User: Here is the target, a DUF4288 domain-containing protein from Rhodococcus: MTQHPTRDQPYFGIAIFELGKNDGVGCFYREDCYLIWAGDPAEAQSKFERKAGEQEYPLGAIDDQSYVKLAHLVDLAPVSDAVHTGTADLYSRHFSNIAAYRTFETLLGGDSIL

And here is the starting antibody Fv: VH: QVQLKQSDAELVKPGASVKISCKASGYNFPKWITHWVKQKPEQGLDWIGYIFPKYDDIKYNEKFKDKVTLTADKSSSTASMHLNSLTSEDSAVYFCKRGYAPLQYWGQGTTLTVSS VL: DILMTQSHKFMSTSVGDRVSITCKASQDIDKDLAWYQQKPGRSPKVLIYSASRRFTGVPDRFTGSGSGTDFTLTISNVQSEDLTDYFCQQEEKVPLTFGVGTKLELK

Structure prediction before any mutation:
């Protein structure tokens, strides 16, 4: 039997990637969220950095039209041990400007503004 | 731009102590691990340890645990390595580095010379 | 501790040649290996991470391969600026450990 529950605990990581094309058209950004199992914060950070870096590829590496470049490691935070139940809180963050969030968030009617 | 600027070269006598500093800029210093590495001529590289300020997590290579103390000052974004009871075996170039590949950055190195 | 072994301390080559530098880990480190180049008096420069992924700005003549315990850095079309030191490092487990290096020299 592995000792997964006694040694590893979950962490939630957030990374931002720039997605571009070879024709000089503007780029898009992708927010990835990762669940990372590790025995301590330093191991979690190592796994987070490696996972994010492995998402990158230069123009022409996968196809000749696109690239993915890591823009930011936004946050890495521990998650409660309740991940295996029916619901779990994975990540919480506080902010004070809901209007700015609505403008940013396309799923709330925010725009891909020019 | 991410930058790690280390303190100047040191010339010290055996038995003394020294502090080597590593000033970080261009990133959120406490959220990143800072590693320390020793390089003697023709002997390769030795990992000394790391400090992870966000979690107050410090780890030492066993061979350096009685020689080295790692600290970090979050307000000045500075990691420091304190070396005690210096001998000629401590003469080396010492590097700080942030993170792991692919997201690593290295300081320029600090040369420590312990002359008998 | 994970021992990183580079079997050749020195290797001779000519400009334009292809050379392969090897690194062996004493236990399975999956793909958690980086390759560095270091010129005299300078900080190490990462070339390859995760065994095979080129760091940003590294020329495509540098390639990495392997997993588990056996790893190779290959330099195709060697340039005069490539005649310097190369070493591997495992990132799987603390204490982090380095190979002693391979010096690439002009034949």
């Amino acid at each position: 039997m592995t000792q997964h529950p006694t040694r590893d605990q979950p962490y939630f990581g957030i990374a931002i990637f720039e997605l571009g094309k070879n024709d000089g058209v503007g780029c898009f950004y992708r927010e990835d969220c990762y669940l990372i199992w590790a025995g301590d914060p330093a191991e979690a950070q190592s796994k987070f950095e490696r996972k994010a870096g492995e998402q990158e590829y230069p123009l022409g590496a996968i196809d000749d039209q696109s690239y993915v470049k890591l823009a930011h490691l936004v946050d890495l935070a521990p998650v409660s041990d309740a991940v295996h139940t029916g619901t779990a809180d994975l990540y919480s963050r506080h902010f004070s400007n809901i209007a700015a969030y609505r403008t940013f968030e396309t799923l709330l009617g925010g725009d891909s503004i020019l | 731009q991410v930058q790690l600027k280390q303190s100047d070269a040191e010339l010290v006598k055996p038995g003394a102590s020294v502090k080597i500093s590593c000033k970080a800029s261009g990133y959120n210093f406490p959220k990143w691990i800072t590693h320390w590495v020793k390089q003697k001529p023709e002997q390769g590289l030795d990992w000394i340890g790391y400090i992870f300020p966000k979690y107050d997590d410090i780890k030492y290579n066993e061979k350096f645990k009685d020689k080295v103390t790692l600290t970090a000052d979050k307000s000045s974004s500075t990691a420091s390595m304190h070396l005690n009871s210096l001998t000629s075996e401590d003469s080396a170039v010492y590097f700080c580095k942030r993170g792991y590949a692919p997201l690593q950055y290295w300081g320029q190195g600090t040369t420590l010379t312990v002359s008998s | 501790d994970i021992l990183m072994t580079q079997s050749h301390k020195f290797m001779s080559t000519s400009v334009g040649d292809r050379v392969s530098i090897t690194c062996k880990a004493s236990q399975d480190i999956d793909k958690d290996l980086a390759w560095y180049q270091q010129k005299p008096g300078r900080s190490p420069k990462v070339l390859i991470y995760s065994a095979s992924r080129r760091f940003t700005g590294v020329p495509d003549r540098f390639t990495g391969s392997g997993s588990g315990t056996d790893f190779t850095l290959t330099i195709s079309n060697v340039q005069s600026e490539d005649l310097t030191d190369y070493f591997c490092q495992q990132e799987e487990k603390v204490p982090l450990t380095f190979g002693v290096g391979t010096k690439l020299e002009l034949k």

Where do they meet?

Model: All structures and outcomes here are computed predictions, with no assay behind them. Numbering is sequential along each chain; H: and L: mark the antibody's heavy and light chains, and unprefixed residues are the target's.

The site is a largely acidic surface running from Asp40 along a helix to Glu56, plus strand residues between Leu70 and Pro78. The heavy chain covers most of it, while the light chain meets the helix from Arg50 onward.

User: What does H:K31H do in CDR-H1?

Model: Predicted affinity is essentially unchanged, so the starting sequence remains the working design. Histidine replaces a salt bridge to Asp75 with a hydrogen bond, and H:Lys59 loses its salt bridge to Asp40. Neither ion pair seems essential.

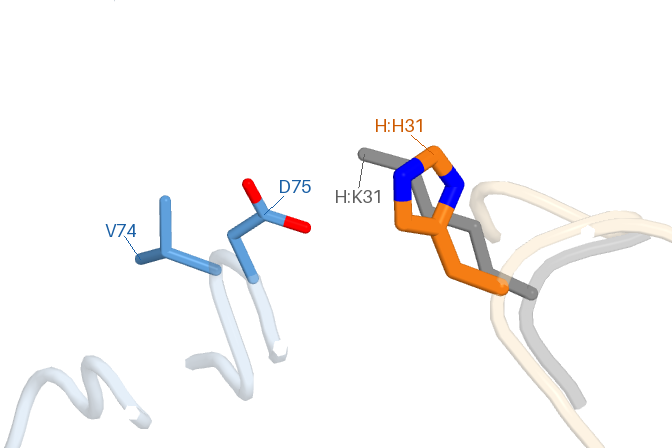
H:K31H beside Val74 and Asp75, with the old side chain gray, the new one orange and target residues blue. Only one of the repeated predictions is pictured each time, with dashes for its possible hydrogen bonds; the description keeps to bonds found in a majority of the models.

User: And H:Y50P in CDR-H2?

Model: This swap is predicted to weaken binding greatly. The tyrosine rests against Ala42, whereas the variant has no reliable placement. Proline may distort the backbone here.

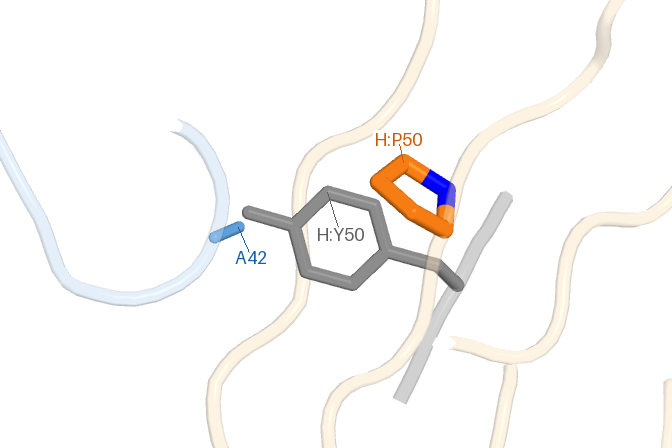
H:Y50P near Ala42.

User: What about L:S50M in CDR-L2?

Model: Predicted affinity decreases sharply. Serine only grazes Arg50 and Glu54, and the long methionine may not fit there, though the resulting complex is too uncertain to show a clash.

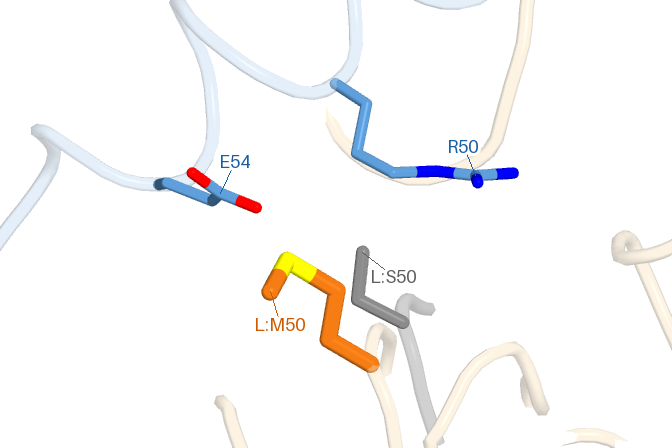
L:S50M beside Arg50 and Glu54.

User: How does H:A101G in CDR-H3 fare?

Model: It is expected to reduce affinity severely, leaving no dependable pose. The alanine has no stable target contact, so contacts don't explain this. Glycine might make the loop too flexible.

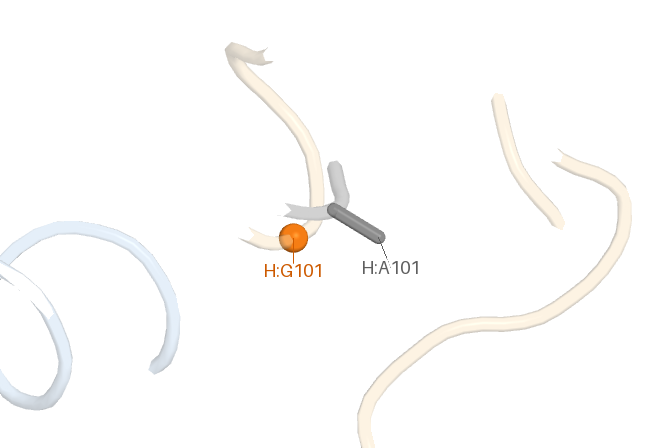
H:A101G, with no target residue near enough to draw.

User: What about H:G99A/H:Y100W/H:L103F, all in CDR-H3?

Model: Together they are predicted to impair binding heavily. Originally H:Gly99 brushes Glu49, H:Tyr100 lies against Ser46 and Glu49, and H:Leu103 meets Glu49, Leu70 and Leu73. Enlarging all three may crowd the loop, but the variant cannot be placed reliably, and no single swap can be blamed.

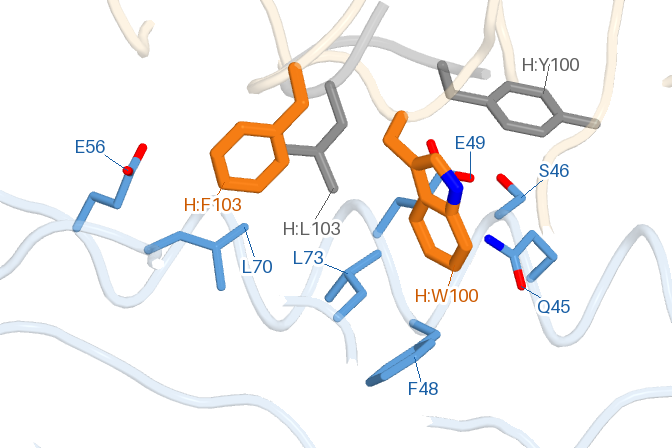
H:Y100W/H:L103F laid onto the earlier pose, near Ser46, Glu49, Leu70 and Leu73.

User: Back in CDR-L2, what does L:S50P do?

Model: Predicted affinity holds about level, and the swap is not kept. Proline sits more closely against Arg50 than serine does, while framework residue L:Tyr49 loses its packing and hydrogen bond with Gly53. The contrast with methionine suggests this position needs a compact residue.

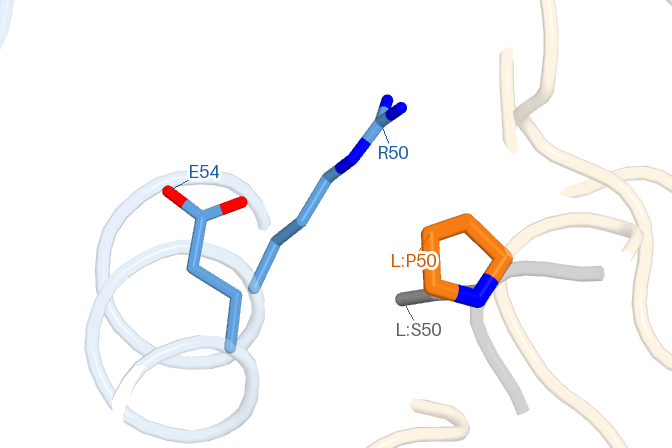
L:S50P next to Arg50 and Glu54.

User: And H:W32I/H:I33V/H:Y100K, across CDR-H1 and CDR-H3?

Model: Predicted affinity decreases steeply, with no trustworthy complex. H:Trp32 normally covers Glu49 and Leu73, and H:Ile33 covers Ala42 and Gln45. Shrinking both while removing the H:Tyr100 ring probably costs more packing than a positive charge near Glu49 can repay.

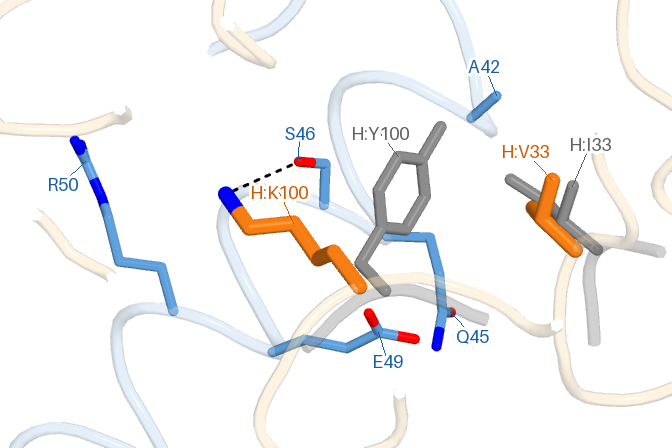
H:I33V/H:Y100K with Ala42, Gln45, Ser46 and Glu49.

User: What happens with H:Y50R/H:L103I?

Model: The pair is predicted to weaken binding drastically, and its contacts are unresolved. A long, charged arginine replaces the ring beside Ala42, while isoleucine branches closer to the backbone than leucine and may fit poorly against Leu70 and Leu73. Either could be responsible.

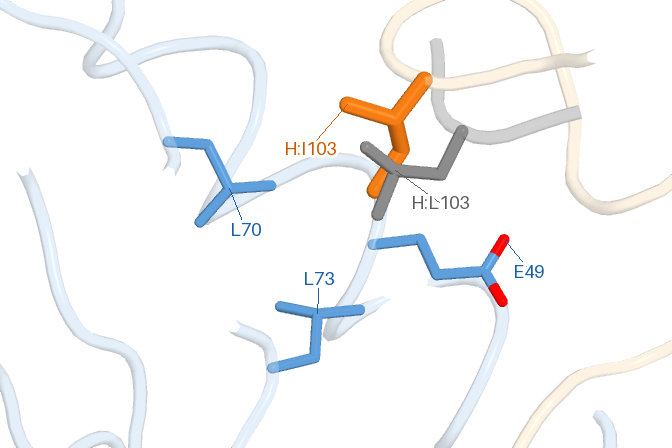
H:L103I near Glu49, Leu70 and Leu73.

User: How about H:Y50I/H:Y55H/L:Y49G?

Model: This variant is expected to reduce affinity greatly and finds no convincing pose. The three tyrosines contact Ala42, Pro41 and Gly53 respectively, and the latter two hydrogen-bond to the backbone at Leu76 and Gly53. Replacing them together plausibly loosens both ends of the interface.

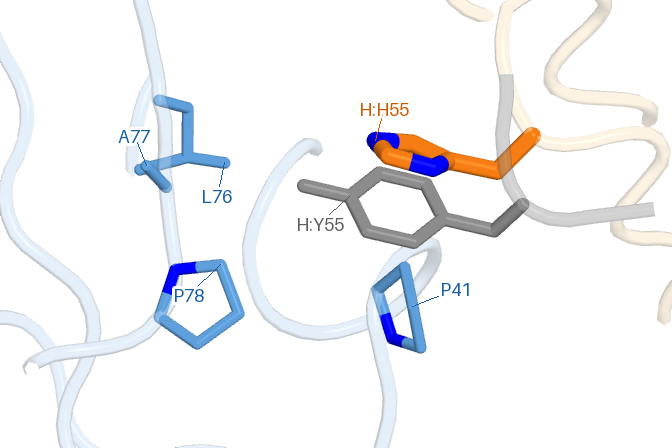
H:Y55H beside Pro41, Leu76, Ala77 and Pro78.

User: What does H:K31L do?

Model: Predicted affinity increases, and this becomes the working design. Leucine gives up the Asp75 salt bridge and only skims Gln45, Val74 and Asp75. The H:Lys59 bridge to Asp40 and L:Tyr49 packing against Gly53 also disappear. These contacts don't explain the gain, but as with histidine, a positive charge appears unnecessary here.

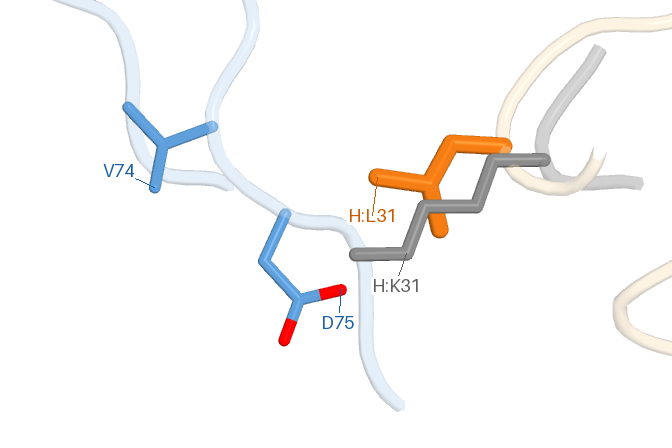
H:K31L near Val74 and Asp75.

User: From there, what about H:F52N/H:P102Y?

Model: These swaps are predicted to impair binding severely. In CDR-H2, H:Phe52 spans Pro41, Ala42 and Gln45; in CDR-H3, H:Pro102 leans on Glu49. The variant's placement is uncertain, but losing a broad hydrophobic ring or a loop-stiffening proline could each hurt.

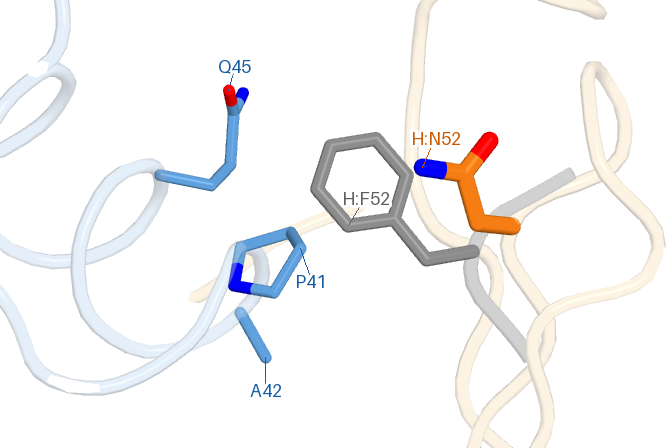
H:F52N laid onto the earlier pose, with Pro41, Ala42 and Gln45.

User: And H:Y50H/H:D57Q/H:L103F?

Model: This combination is predicted to strengthen binding and is carried forward. In CDR-H2, H:Gln57 removes a negative charge near Asp40 and hydrogen-bonds to the Ala42 backbone. H:Phe103 keeps leucine's contacts with Glu49 and Leu70 and extends to Ala52, Gly53 and Glu56. H:His50 merely grazes Ala42, while the H:Lys59 salt bridge and L:Tyr49 packing return. Less repulsion and broader packing are plausible causes, though neither is isolated.

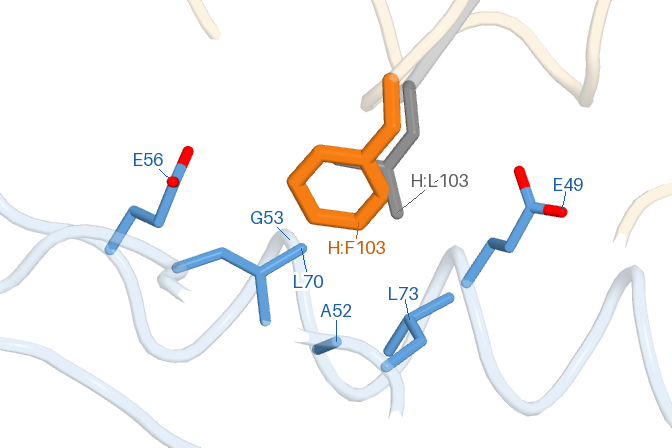
H:L103F among Glu49, Ala52, Gly53, Glu56, Leu70 and Leu73.

User: What follows from H:H50E/H:Q104S?

Model: The pair is expected to enhance affinity and joins the working design. Glutamate, like histidine, only brushes Ala42, and neither residue at H:104 in CDR-H3 contacts the target consistently. Elsewhere, the H:Leu31 backbone gains a hydrogen bond to Gln45, H:Phe52 reaches Leu76 and H:Gln57 settles against Asp40, while H:Tyr100 loses contact with Gln45. The benefit may be indirect, from either swap.

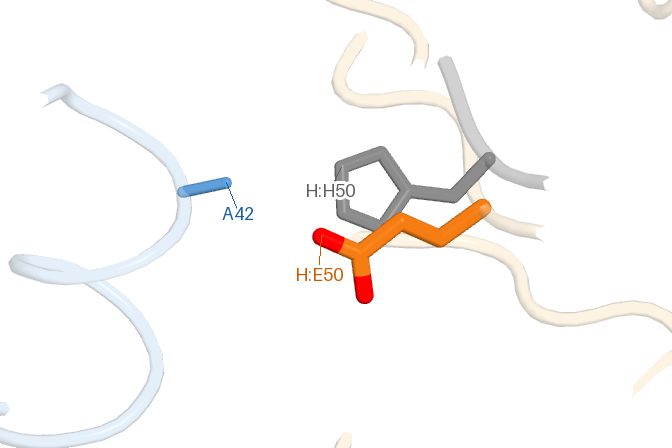
H:H50E beside Ala42.

User: What about H:Y100P/L:R53P/L:R54K?

Model: Predicted affinity decreases, so the working design stands. H:Pro100 still touches Glu49 but loses Ser46 and the backbone hydrogen bond to Glu49, consistent with proline lacking an amide hydrogen. In CDR-L2, L:Pro53 loses arginine's hydrogen bonds to the Glu54 and Glu56 backbone; L:54 has no lasting contact either way. Other packing shifts in both directions, and the missing bonds may tip the balance.

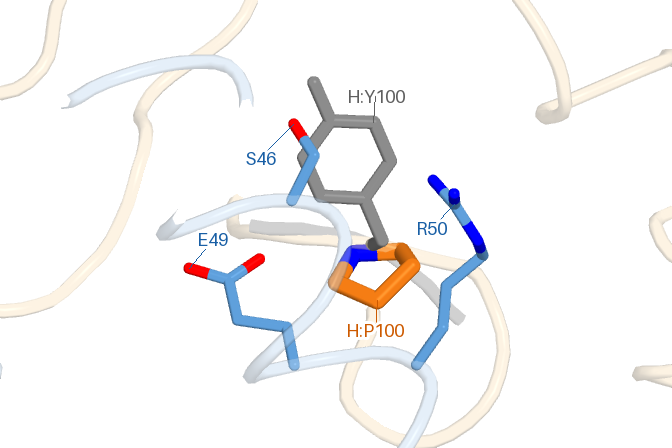
H:Y100P with Ser46, Glu49 and Arg50.

User: And H:K54E/H:Y100Q/H:F103Y?

Model: This variant is predicted to weaken binding and is set aside. In CDR-H2, H:Glu54 loses lysine's salt bridge to Asp75 and hydrogen bond to the Leu76 backbone, and H:Phe52 also leaves Leu76. H:Gln100 keeps the backbone bond to Glu49 but trades ring packing for a hydrogen bond to Ser46. H:Tyr103 retains its packing and adds hydrogen bonds to Ala52, Gly53 and Glu56, apparently too little to compensate.

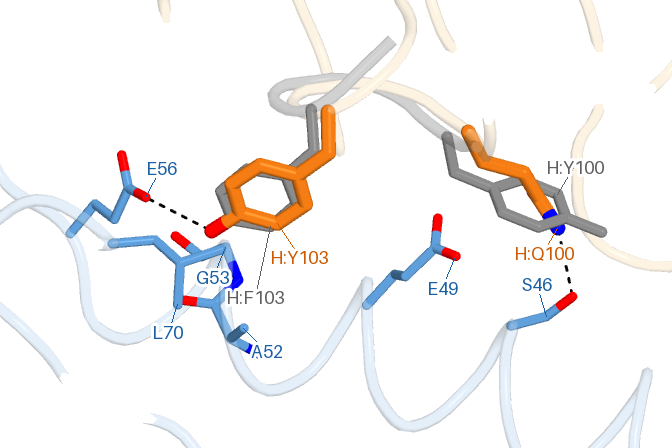
H:Y100Q/H:F103Y near Ser46, Glu49, Ala52, Gly53, Glu56 and Leu70.

User: How does H:W32R/H:F52K/H:Y55D do?

Model: Predicted affinity decreases dramatically, and no credible pose emerges. In the working design, these rings cover Pro41, Ala42, Leu73, Leu76 and Pro78, among others. Charged replacements probably suit those nonpolar patches poorly, even within an acidic site.

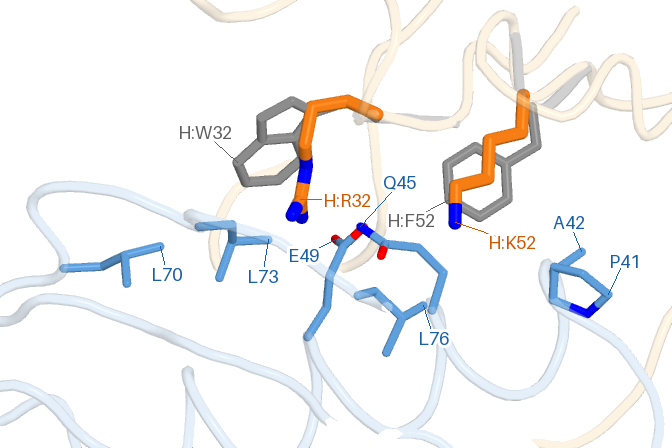
H:W32R/H:F52K laid onto the earlier pose, near Pro41, Ala42, Glu49, Leu73 and Leu76.

User: Which design comes out best overall?

Model: The one carrying H:K31L/H:Y50E/H:D57Q/H:L103F/H:Q104S, which is predicted to improve binding greatly over the start, with a confidently modelled interface: VH: QVQLKQSDAELVKPGASVKISCKASGYNFPLWITHWVKQKPEQGLDWIGEIFPKYDQIKYNEKFKDKVTLTADKSSSTASMHLNSLTSEDSAVYFCKRGYAPFSYWGQGTTLTVSS VL: DILMTQSHKFMSTSVGDRVSITCKASQDIDKDLAWYQQKPGRSPKVLIYSASRRFTGVPDRFTGSGSGTDFTLTISNVQSEDLTDYFCQQEEKVPLTFGVGTKLELK

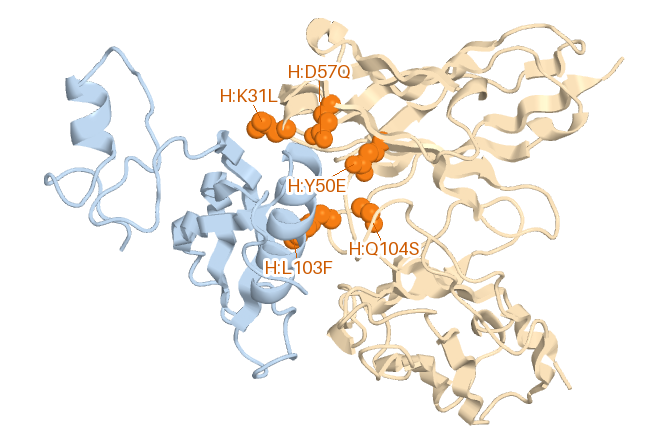
The final complex, with the target pale blue, the binder pale orange and side chains that differ from the start as orange spheres.

User: So what does this target want from a binder?

Model: The predictions favor aromatic packing from H:Trp32, H:Phe52, H:Tyr55, H:Tyr100, H:Phe103 and L:Tyr49, supported by H:Ile33. Around these, they favor complementary charges: H:Lys54 with Asp75, H:Lys59 with Asp40 and L:Asp32 with Arg50. Neutral H:Gln57 beside Asp40 and L:Arg53 near Glu54 supply hydrogen bonds to the target backbone. Leucine is preferred at H:31, and H:50 needs no ring.

They disfavor proline at H:50, glycine at H:101 and methionine at L:50. Replacing the central rings with charges, putting proline at H:100 and L:53, or placing acids at H:54 and H:57 also looks unfavorable, though that evidence comes from combined swaps.